# A nanobody on the helical face of a DUF4142 protein

The nanobody covers a largely helical surface of a DUF4142 domain-containing protein from Pedobacter, where hydrophobic patches lie among polar and charged side chains next to a stretch of loop. All structures and effects on binding here are a model's presumably reasonable guesses, not measurements.

Target: MVYQIMHLFQRHPITLLLLGMLLSACHKEDPTGYDMPVSTFAEVVVRKNVYQIALAQEMELLQHDDNLFTLAAKRKRQSEEFIREISNATSTPENVNNLTLHEEDKSRIMELRTLPGADYREGLITLLMDADQELIALHVKASSSTGVADESIRNWAAGKLPLLKENLNEVQQIK

Starting nanobody: QVQLQESGGGLVQAGGSLRLSCAASGNISRFDAMGWYRQAPGKEREFVAAILIFDLTAYADSVKGRFTISRDNAKNTVYLQMNSLKPEDTAVYYCASGSLEYWGQGTQVTVSS

In silico complex, binder last:
């Protein structure tokens, strides 16, 4: 009698359902720490990488034996990959006709171009370091406990950090 | 693979104008910069002008204010408008990608005094 009743309780669909609901409730209970919308992160990643492509093309204007010139193709390719990957991962398909260089970023490039010779090169290095630091900070925030709620996007953001830190280190060593 | 074809070169008197064209074919990325380079006899090839992402442009100091680069994306063509030409502008002009991976065959520009 008792063993048959316990067997029914252990195998009853309601009992398994309640246990599953408790486990789900505990895991999903409160993601209120996350405060970066996925769409906001995707838009900023795209903007920052469009700026990186523009800076890489400024590097292409240097003499072809300059160490910055030799980095340009790699940087441009990396930024194109960032844009493609985040657009795919977030269901924000690339809108080729609507990609723009943000006015603040354009203004920084226009100001850079007012500088003569060696000052232009030093200014470009400064813009590259600032842009690299901004991307690192963005990816650190996005992958944090206050970042993006979507785990796959947090993992993508964190996975890019070694590359971004290497980019910053490469520019710092050129000086 | 990208193929580049220049045209529009020729003989012109000092103070005159020419417009060069560079027709591009093949797999051209929307992020590709395009540029003009020139090489005078016995001299190194030198930068003239480039058109970058979002139609940002750059010019060598020696041509700034006289030359204008532009792009027609519908025709996959880049133009170099050369005004106030000087004998020092005499060279073979080459179209190239910003990475310098792809080059055209060149077109001769001769500016007579």
């Amino acid at each position: 009698m008792v063993y048959q009743i316990m067997h029914l309780f252990q195998r009853h669909p309601i009992t398994l359902l309640l246990l599953g609901m408790l486990l789900s409730a505990c895991h999903k209970e409160d993601p209120t720490g996350y405060d970066m919308p996925v769409s906001t992160f995707a838009e900023v990643v795209v903007r920052k990488n469009v700026y990186q492509i523009a800076l890489a093309q400024e590097m292409e204007l240097l003499q072809h034996d300059d160490n910055l010139f030799t980095l340009a193709a790699k940087r441009k390719r990396q930024s194109e990959e960032f844009i493609r990957e985040i657009s795919n991962a977030t269901s924000t398909p690339e809108n080729v006709n609507n990609l723009t260089l943000h006015e603040e970023d354009k203004s920084r490039i226009m100001e850079l171009r007012t500088l003569p010779g060696a000052d232009y090169r030093e200014g470009l290095i400064t813009l590259l370091m600032d842009a690299d630091q901004e991307l690192i900070a963005l990816h650190v925030k996005a992958s944090s406990s206050t970042g993006v709620a979507d785990e796959s996007i947090r993992n993508w953001a964190a996975g890019k950090l070694p590359l971004l830190k290497e980019n910053l280190n490469e520019v710092q060593q050129i000086k | 693979q990208v193929q580049l074809q220049e045209s529009g070169g020729g003989l012109v008197q000092a103070g005159g104008s020419l417009r060069l064209s560079c027709a591009a074919s093949g797999n051209i990325s929307r992020f590709d910069a395009m540029g003009w380079y020139r090489q005078a006899p016995g001299k190194e090839r030198e930068f003239v002008a480039a058109i970058l992402i979002f139609d940002l442009t750059a010019y060598a100091d020696s041509v700034k204010g006289r030359f204008t680069i532009s792009r027609d994306n519908a025709k996959n063509t880049v133009y170099l408008q050369m005004n106030s030409l000087k004998p020092e502008d005499t060279a073979v002009y080459y179209c190239a990608s910003g990475s310098l991976e792809y080059w055209g065959q060149g077109t001769q520009v001769t500016v007579s005094s």

Numbering is sequential along each chain, with no antibody scheme. At the start, CDR1's Phe31 rests on target Ile53, Glu80 and Leu99, while CDR2's Phe54 lies between target Val50 and the Leu99–Leu101 loop. Both CDRs meet at target Gln57. The binder's Phe47 and Ala58 cover target Leu61, and CDR3's Leu100 reaches target Phe69.

## The center around target Gln57

I53T, in CDR2, is computed to be favorable. The isoleucine leans on target Ile53, Ala54 and Gln57. Threonine gives up that packing but keeps the backbone hydrogen bond to Gln57 and adds a second, while the binder's Phe54 settles onto target Ile53 and Ala54. Either the bond or the extra room could explain the gain. This becomes the working design.

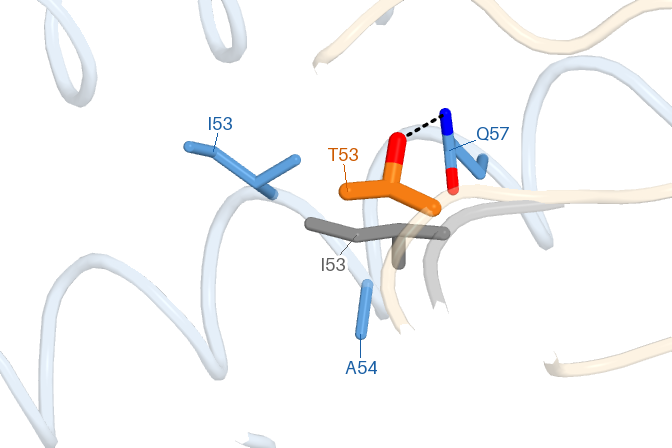
I53T, with the old side chain gray, the new one orange, and target Ile53, Ala54 and Gln57 blue. Throughout, dashed lines are the polar contacts of just the one model drawn; the discussion ignores those that don't recur across predictions.

Next door, F54S is predicted to be severely damaging. The ring touches target Val50, Ile53, Ala54 and the Leu99–Leu101 loop, and with serine the nanobody has no reliable placement. Presumably this patch needs a large hydrophobic group.

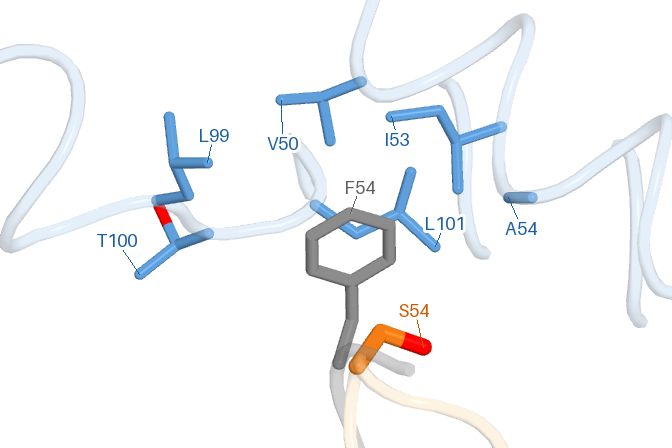
F54S laid onto the earlier pose, beside target Val50, Ile53 and Leu99.

Together, F31Y in CDR1 and L100Y in CDR3 are computed to be unfavorable. Tyr31 keeps target Ile53, Gln57 and Glu80 but loses Leu99, while Tyr100 stays on target Gln63 and Phe69 and adds a hydrogen bond to Gln63. Hydroxyls can be costly to bury, but neither substitution can be blamed separately.

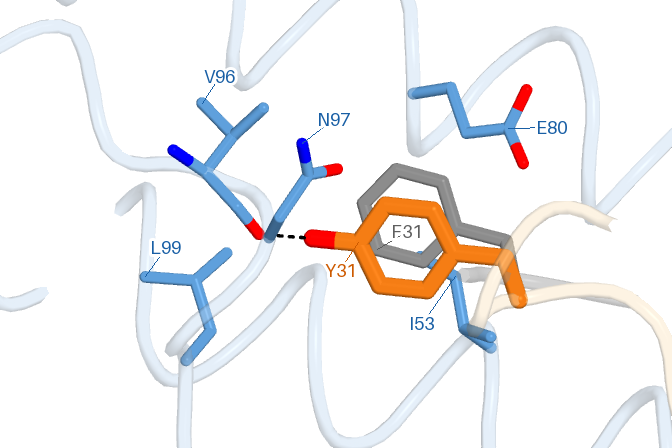
F31Y with target Ile53, Glu80 and Leu99.

## The CDR2 and CDR3 flanks

The conservative CDR2 substitution L56I is predicted to be damaging. Leucine rests against target Lys106, whereas isoleucine only grazes Glu58, Leu101, Met110 and Arg113. Branching nearer the backbone may fit poorly, and a new hydrogen bond from binder Arg30 to target Asn97 does not compensate.

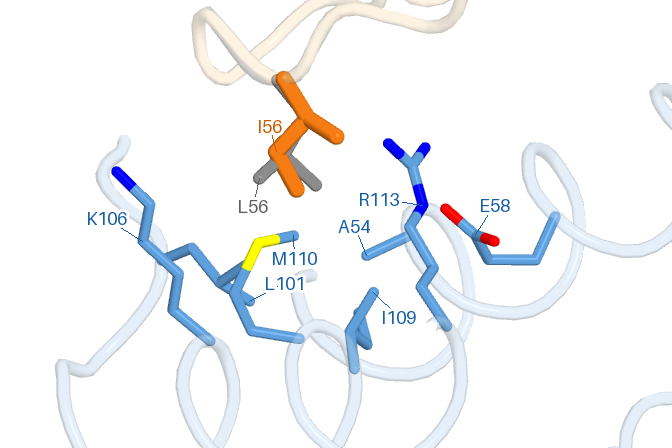
L56I among target Glu58, Lys106, Met110 and Arg113.

In CDR3, S99K is computed to be strongly unfavorable. Serine hardly reaches target Glu60 and Phe69. Lysine lies against Phe69, but framework Tyr37 loses its hydrogen bond and packing with target Gln63, and binder Ala58 leaves target Leu61. The longer chain seems to unsettle this flank.

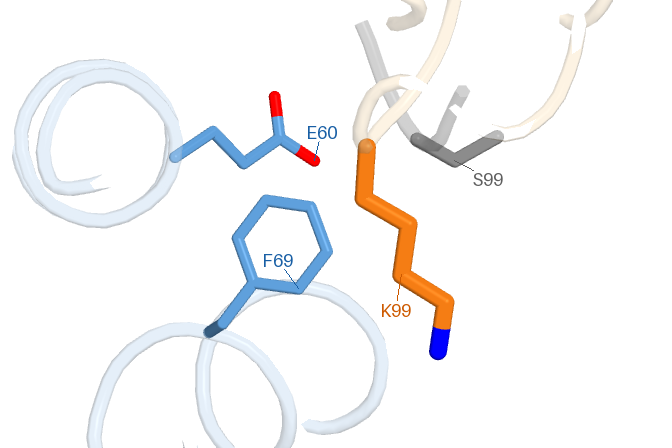
S99K beside target Glu60 and Phe69.

Pairing A58R in CDR2 with S99R is predicted to be damaging. The arginines form salt bridges with target Glu58 and Glu60, respectively, and touch Leu61 and Phe69. However, Arg58 approaches the like charge of target Arg113, and the binder's Tyr37 and Leu100 lose their packing on Gln63 and Phe69. These costs may outweigh the ion pairs.

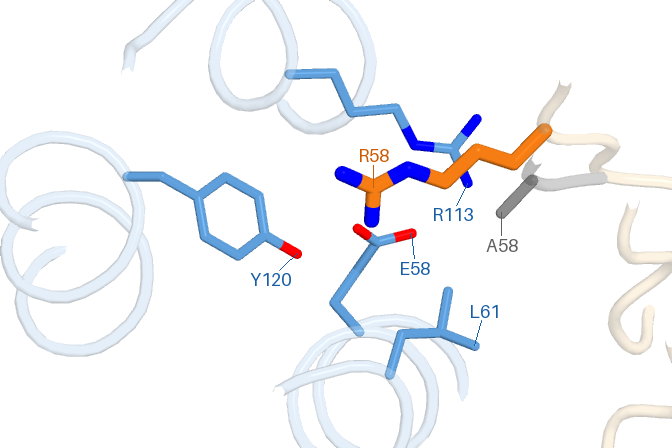
A58R with target Glu58, Leu61 and Arg113.

The design with S29K in CDR1 and F54T is computed to be highly unfavorable and has no dependable pose. Ser29 merely brushes target Glu80, so the lost Phe54 ring is the likelier cause, as F54S suggests, although the lysine is never tested alone.

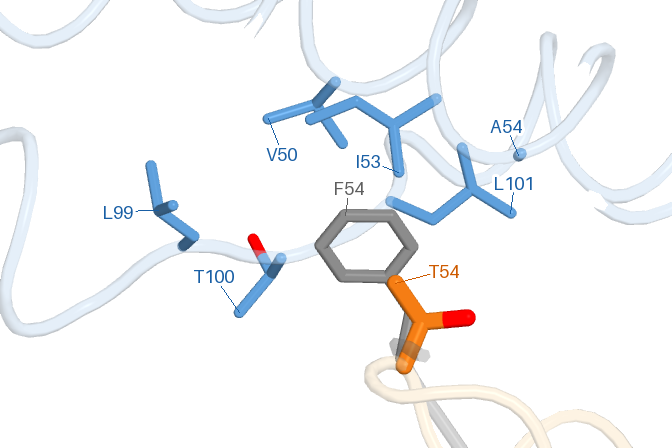
F54T laid onto the earlier pose, near target Val50, Ala54 and Leu101.

L52R in CDR2, combined with L100F, is predicted to be very damaging. Leu52 normally covers target Gln57, and Leu100 lies on target Gln63 and Phe69. With both enlarged, no convincing complex emerges, so there are no new contacts to interpret.

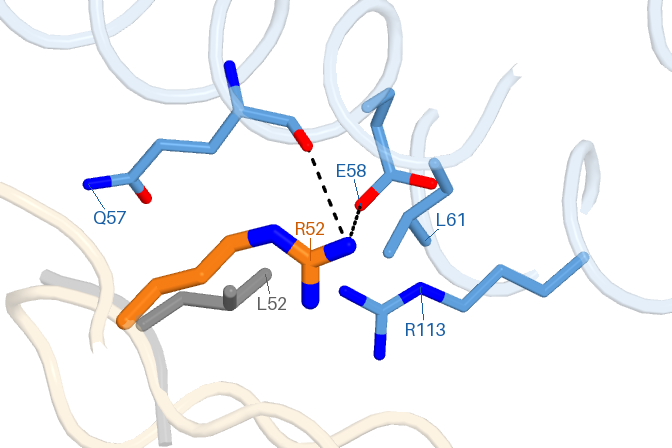
L52R near target Gln57, Glu58, Leu61 and Arg113.

## The target loop and the Glu60 side

F54W with G98E in CDR3 is predicted to be tolerated, with essentially no change. Tryptophan occupies the phenylalanine's patch and hydrogen-bonds to the backbone of target Leu99. Glu98 presses on target Glu60, which glycine only skims, and binder Asp32 also nears that negative charge. Elsewhere, the binder's Phe31 gains a backbone hydrogen bond to target Lys76, and its Leu56 meets target Ile109. Gains and repulsion may cancel, and neither substitution is kept.

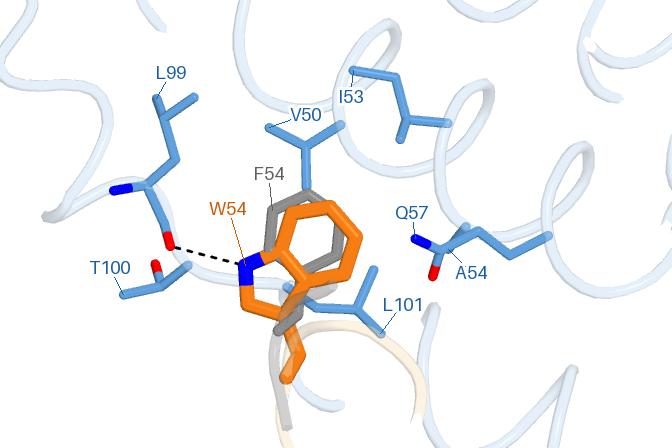
F54W with target Val50, Ile53 and Leu99.

In CDR1, R30W and A33S together are predicted to be advantageous. Ser33 hydrogen-bonds to target Glu60, which alanine scarcely touches. Trp30 gives up arginine's packing and hydrogen bond at target Val96 and only brushes Glu80. Binder Phe31 also loses target Leu99, and Tyr37 loses target Gln63. The serine's bond is the visible gain, but the credit belongs to the pair, and both enter the working design.

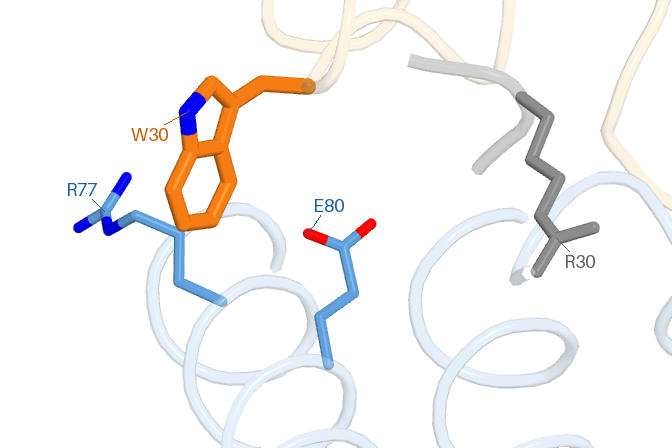
R30W near target Arg77 and Glu80, with the old binder laid onto the new pose.

## Along the target helices

L56V is computed to be strongly unfavorable. Leucine now lightly touches target Leu101, Lys106, Ile109, Met110 and Arg113, of which valine grazes only the last. The binder's Phe54 also slips off target Ile53, although Tyr37 gains target His64. Leu56 may help seat CDR2 despite its light contacts.

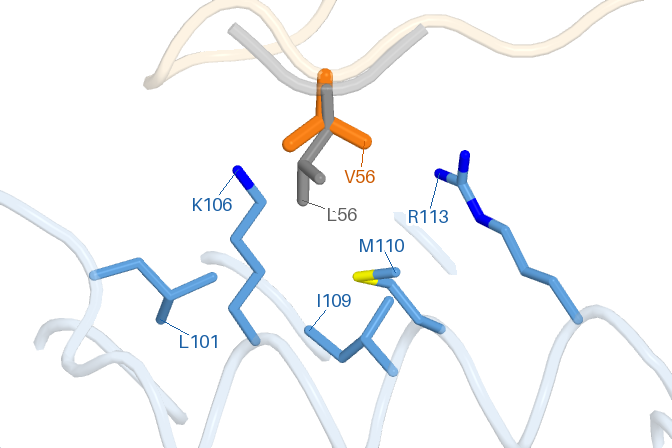
L56V with target Lys106, Ile109 and Arg113.

For L52Y, the effect is predicted to be severely damaging. Tyrosine keeps leucine's contact with target Gln57 and adds Leu61, so the contacts do not explain the result. A rigid ring may simply be too bulky here.

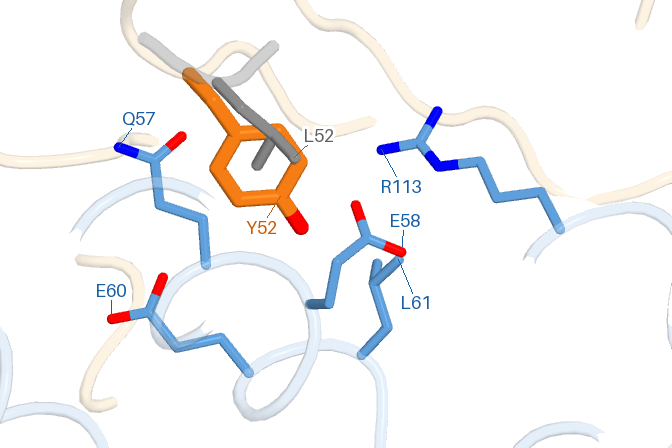
L52Y beside target Gln57 and Leu61.

Removing a CDR1 charge with D32N is computed to be unfavorable. Both side chains make only glancing contact with target Lys76. The contacts show no difference, but aspartate could attract that lysine from a distance as the neutral amide cannot.

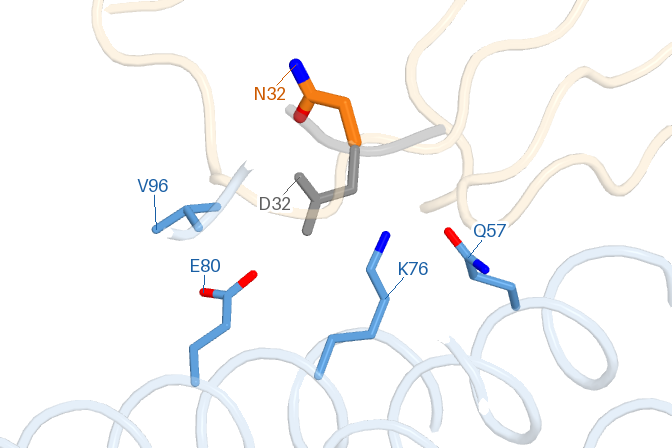
D32N near target Lys76 and Glu80.

A58L plus L100R is predicted to be highly damaging. Ala58 sits against target Leu61, and Leu100 against target His64 and Phe69, but the new design cannot be placed with confidence. Crowding at the first site or charge at the second could be responsible.

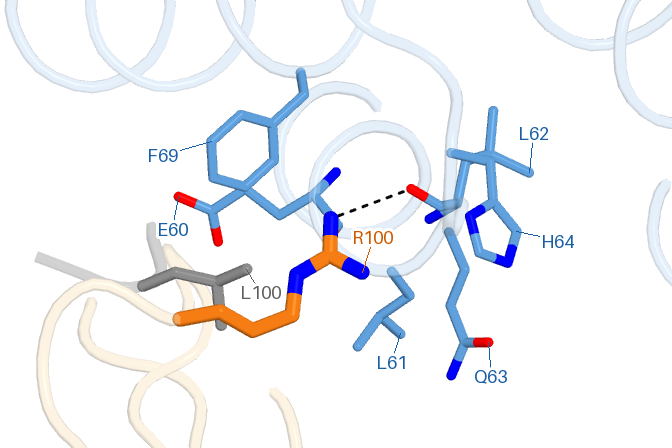
L100R with target Leu61, His64 and Phe69.

## Where CDR1 and CDR2 meet the target

F31Y, this time with T53A, is computed to be favorable. Phe31 by now has no stable contact, whereas Tyr31 lies against target Ile53, Lys76, Arg77 and Glu80 and makes a backbone hydrogen bond to Lys76. Ala53 loses threonine's extra bond to target Gln57 but keeps the backbone one. Binder Ser33 now bonds to Gln57 too, and Trp30 gains target Ile53 and Ile83. CDR1 appears to seat more fully, though neither substitution is isolated. Both join the working design.

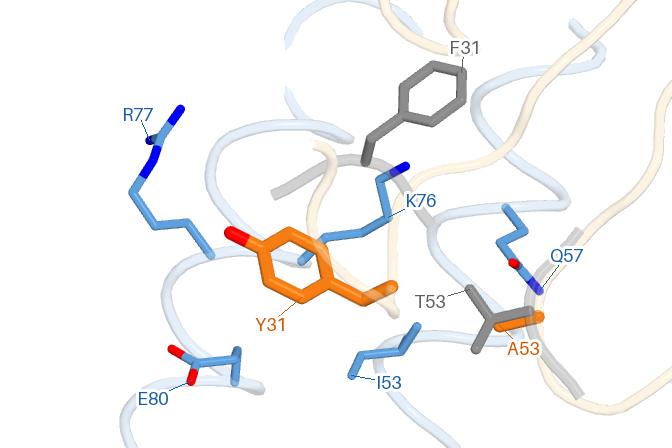
F31Y and T53A with target Gln57, Lys76 and Glu80, the old binder laid onto the new pose.

L56Y is predicted to be strongly damaging. Tyrosine finds no lasting partner in place of leucine's light contacts around target Lys106 and Arg113. The hydrogen bonds from binder Tyr31 to target Lys76 and from Ser33 to Gln57 disappear, and Phe54 leaves target Ala54, suggesting that the ring disturbs both loops.

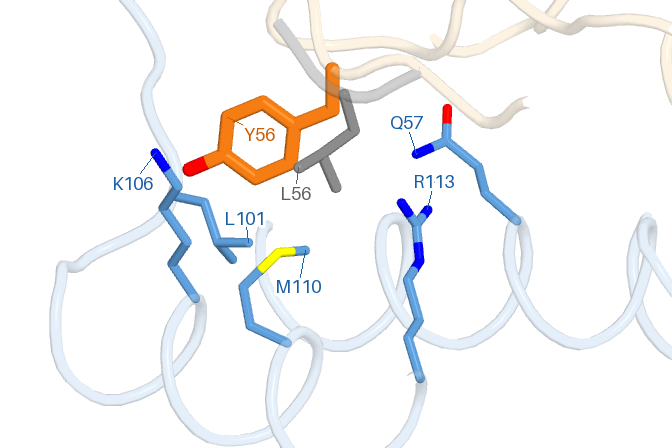
L56Y among target Leu101, Lys106 and Arg113.

Combining L52R with G98N is computed to be very unfavorable. Leu52 rests on target Gln57 and Gly98 skims target Glu60 and Phe69, but their replacements yield no trustworthy pose. Arg52 is suspect because both designs carrying it behave this way, though it never appears alone.

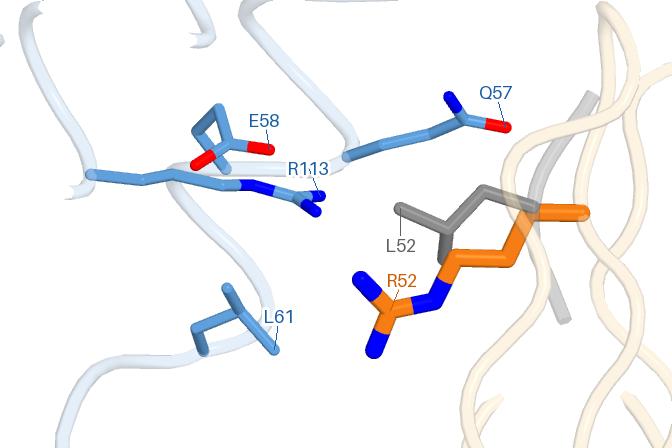
L52R beside target Gln57, Leu61 and Arg113.

## The whole interface

The best design carries R30W, F31Y, A33S and I53A. Together they are predicted to be highly advantageous over the start, and the interface is modelled with confidence.

Final nanobody: QVQLQESGGGLVQAGGSLRLSCAASGNISWYDSMGWYRQAPGKEREFVAAILAFDLTAYADSVKGRFTISRDNAKNTVYLQMNSLKPEDTAVYYCASGSLEYWGQGTQVTVSS

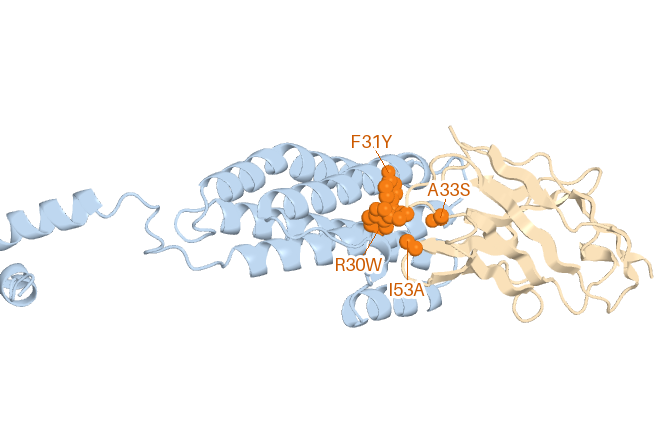
The final complex, with the target pale blue, the binder pale orange and side chains that differ from the start as orange spheres.

The predictions favor an aromatic anchor at binder position 54, between target Val50 and the Leu99–Leu101 loop. In CDR1 they favor Trp30 and Tyr31 over target Ile53 and Glu80, an acidic Asp32 forming a salt bridge with target Lys76, and a small, polar Ser33 bonding to target Gln57 and Glu60. A small residue suits binder position 53, whose backbone holds Gln57, much as the backbone of binder Thr57 holds target Arg113.

Leucine fares best among the residues tried at binder positions 52 and 56. On the flank, the favored design retains Phe47 and Ala58 over target Leu61, Tyr37 against target His64, and Leu100 on His64 and Phe69.

The predictions argue against small polar residues at binder position 54, β-branching or tyrosine at 56, bulkier residues at 52, and long, positively charged side chains at 99. An added contact or salt bridge is not expected to be enough if neighboring residues lose their fit.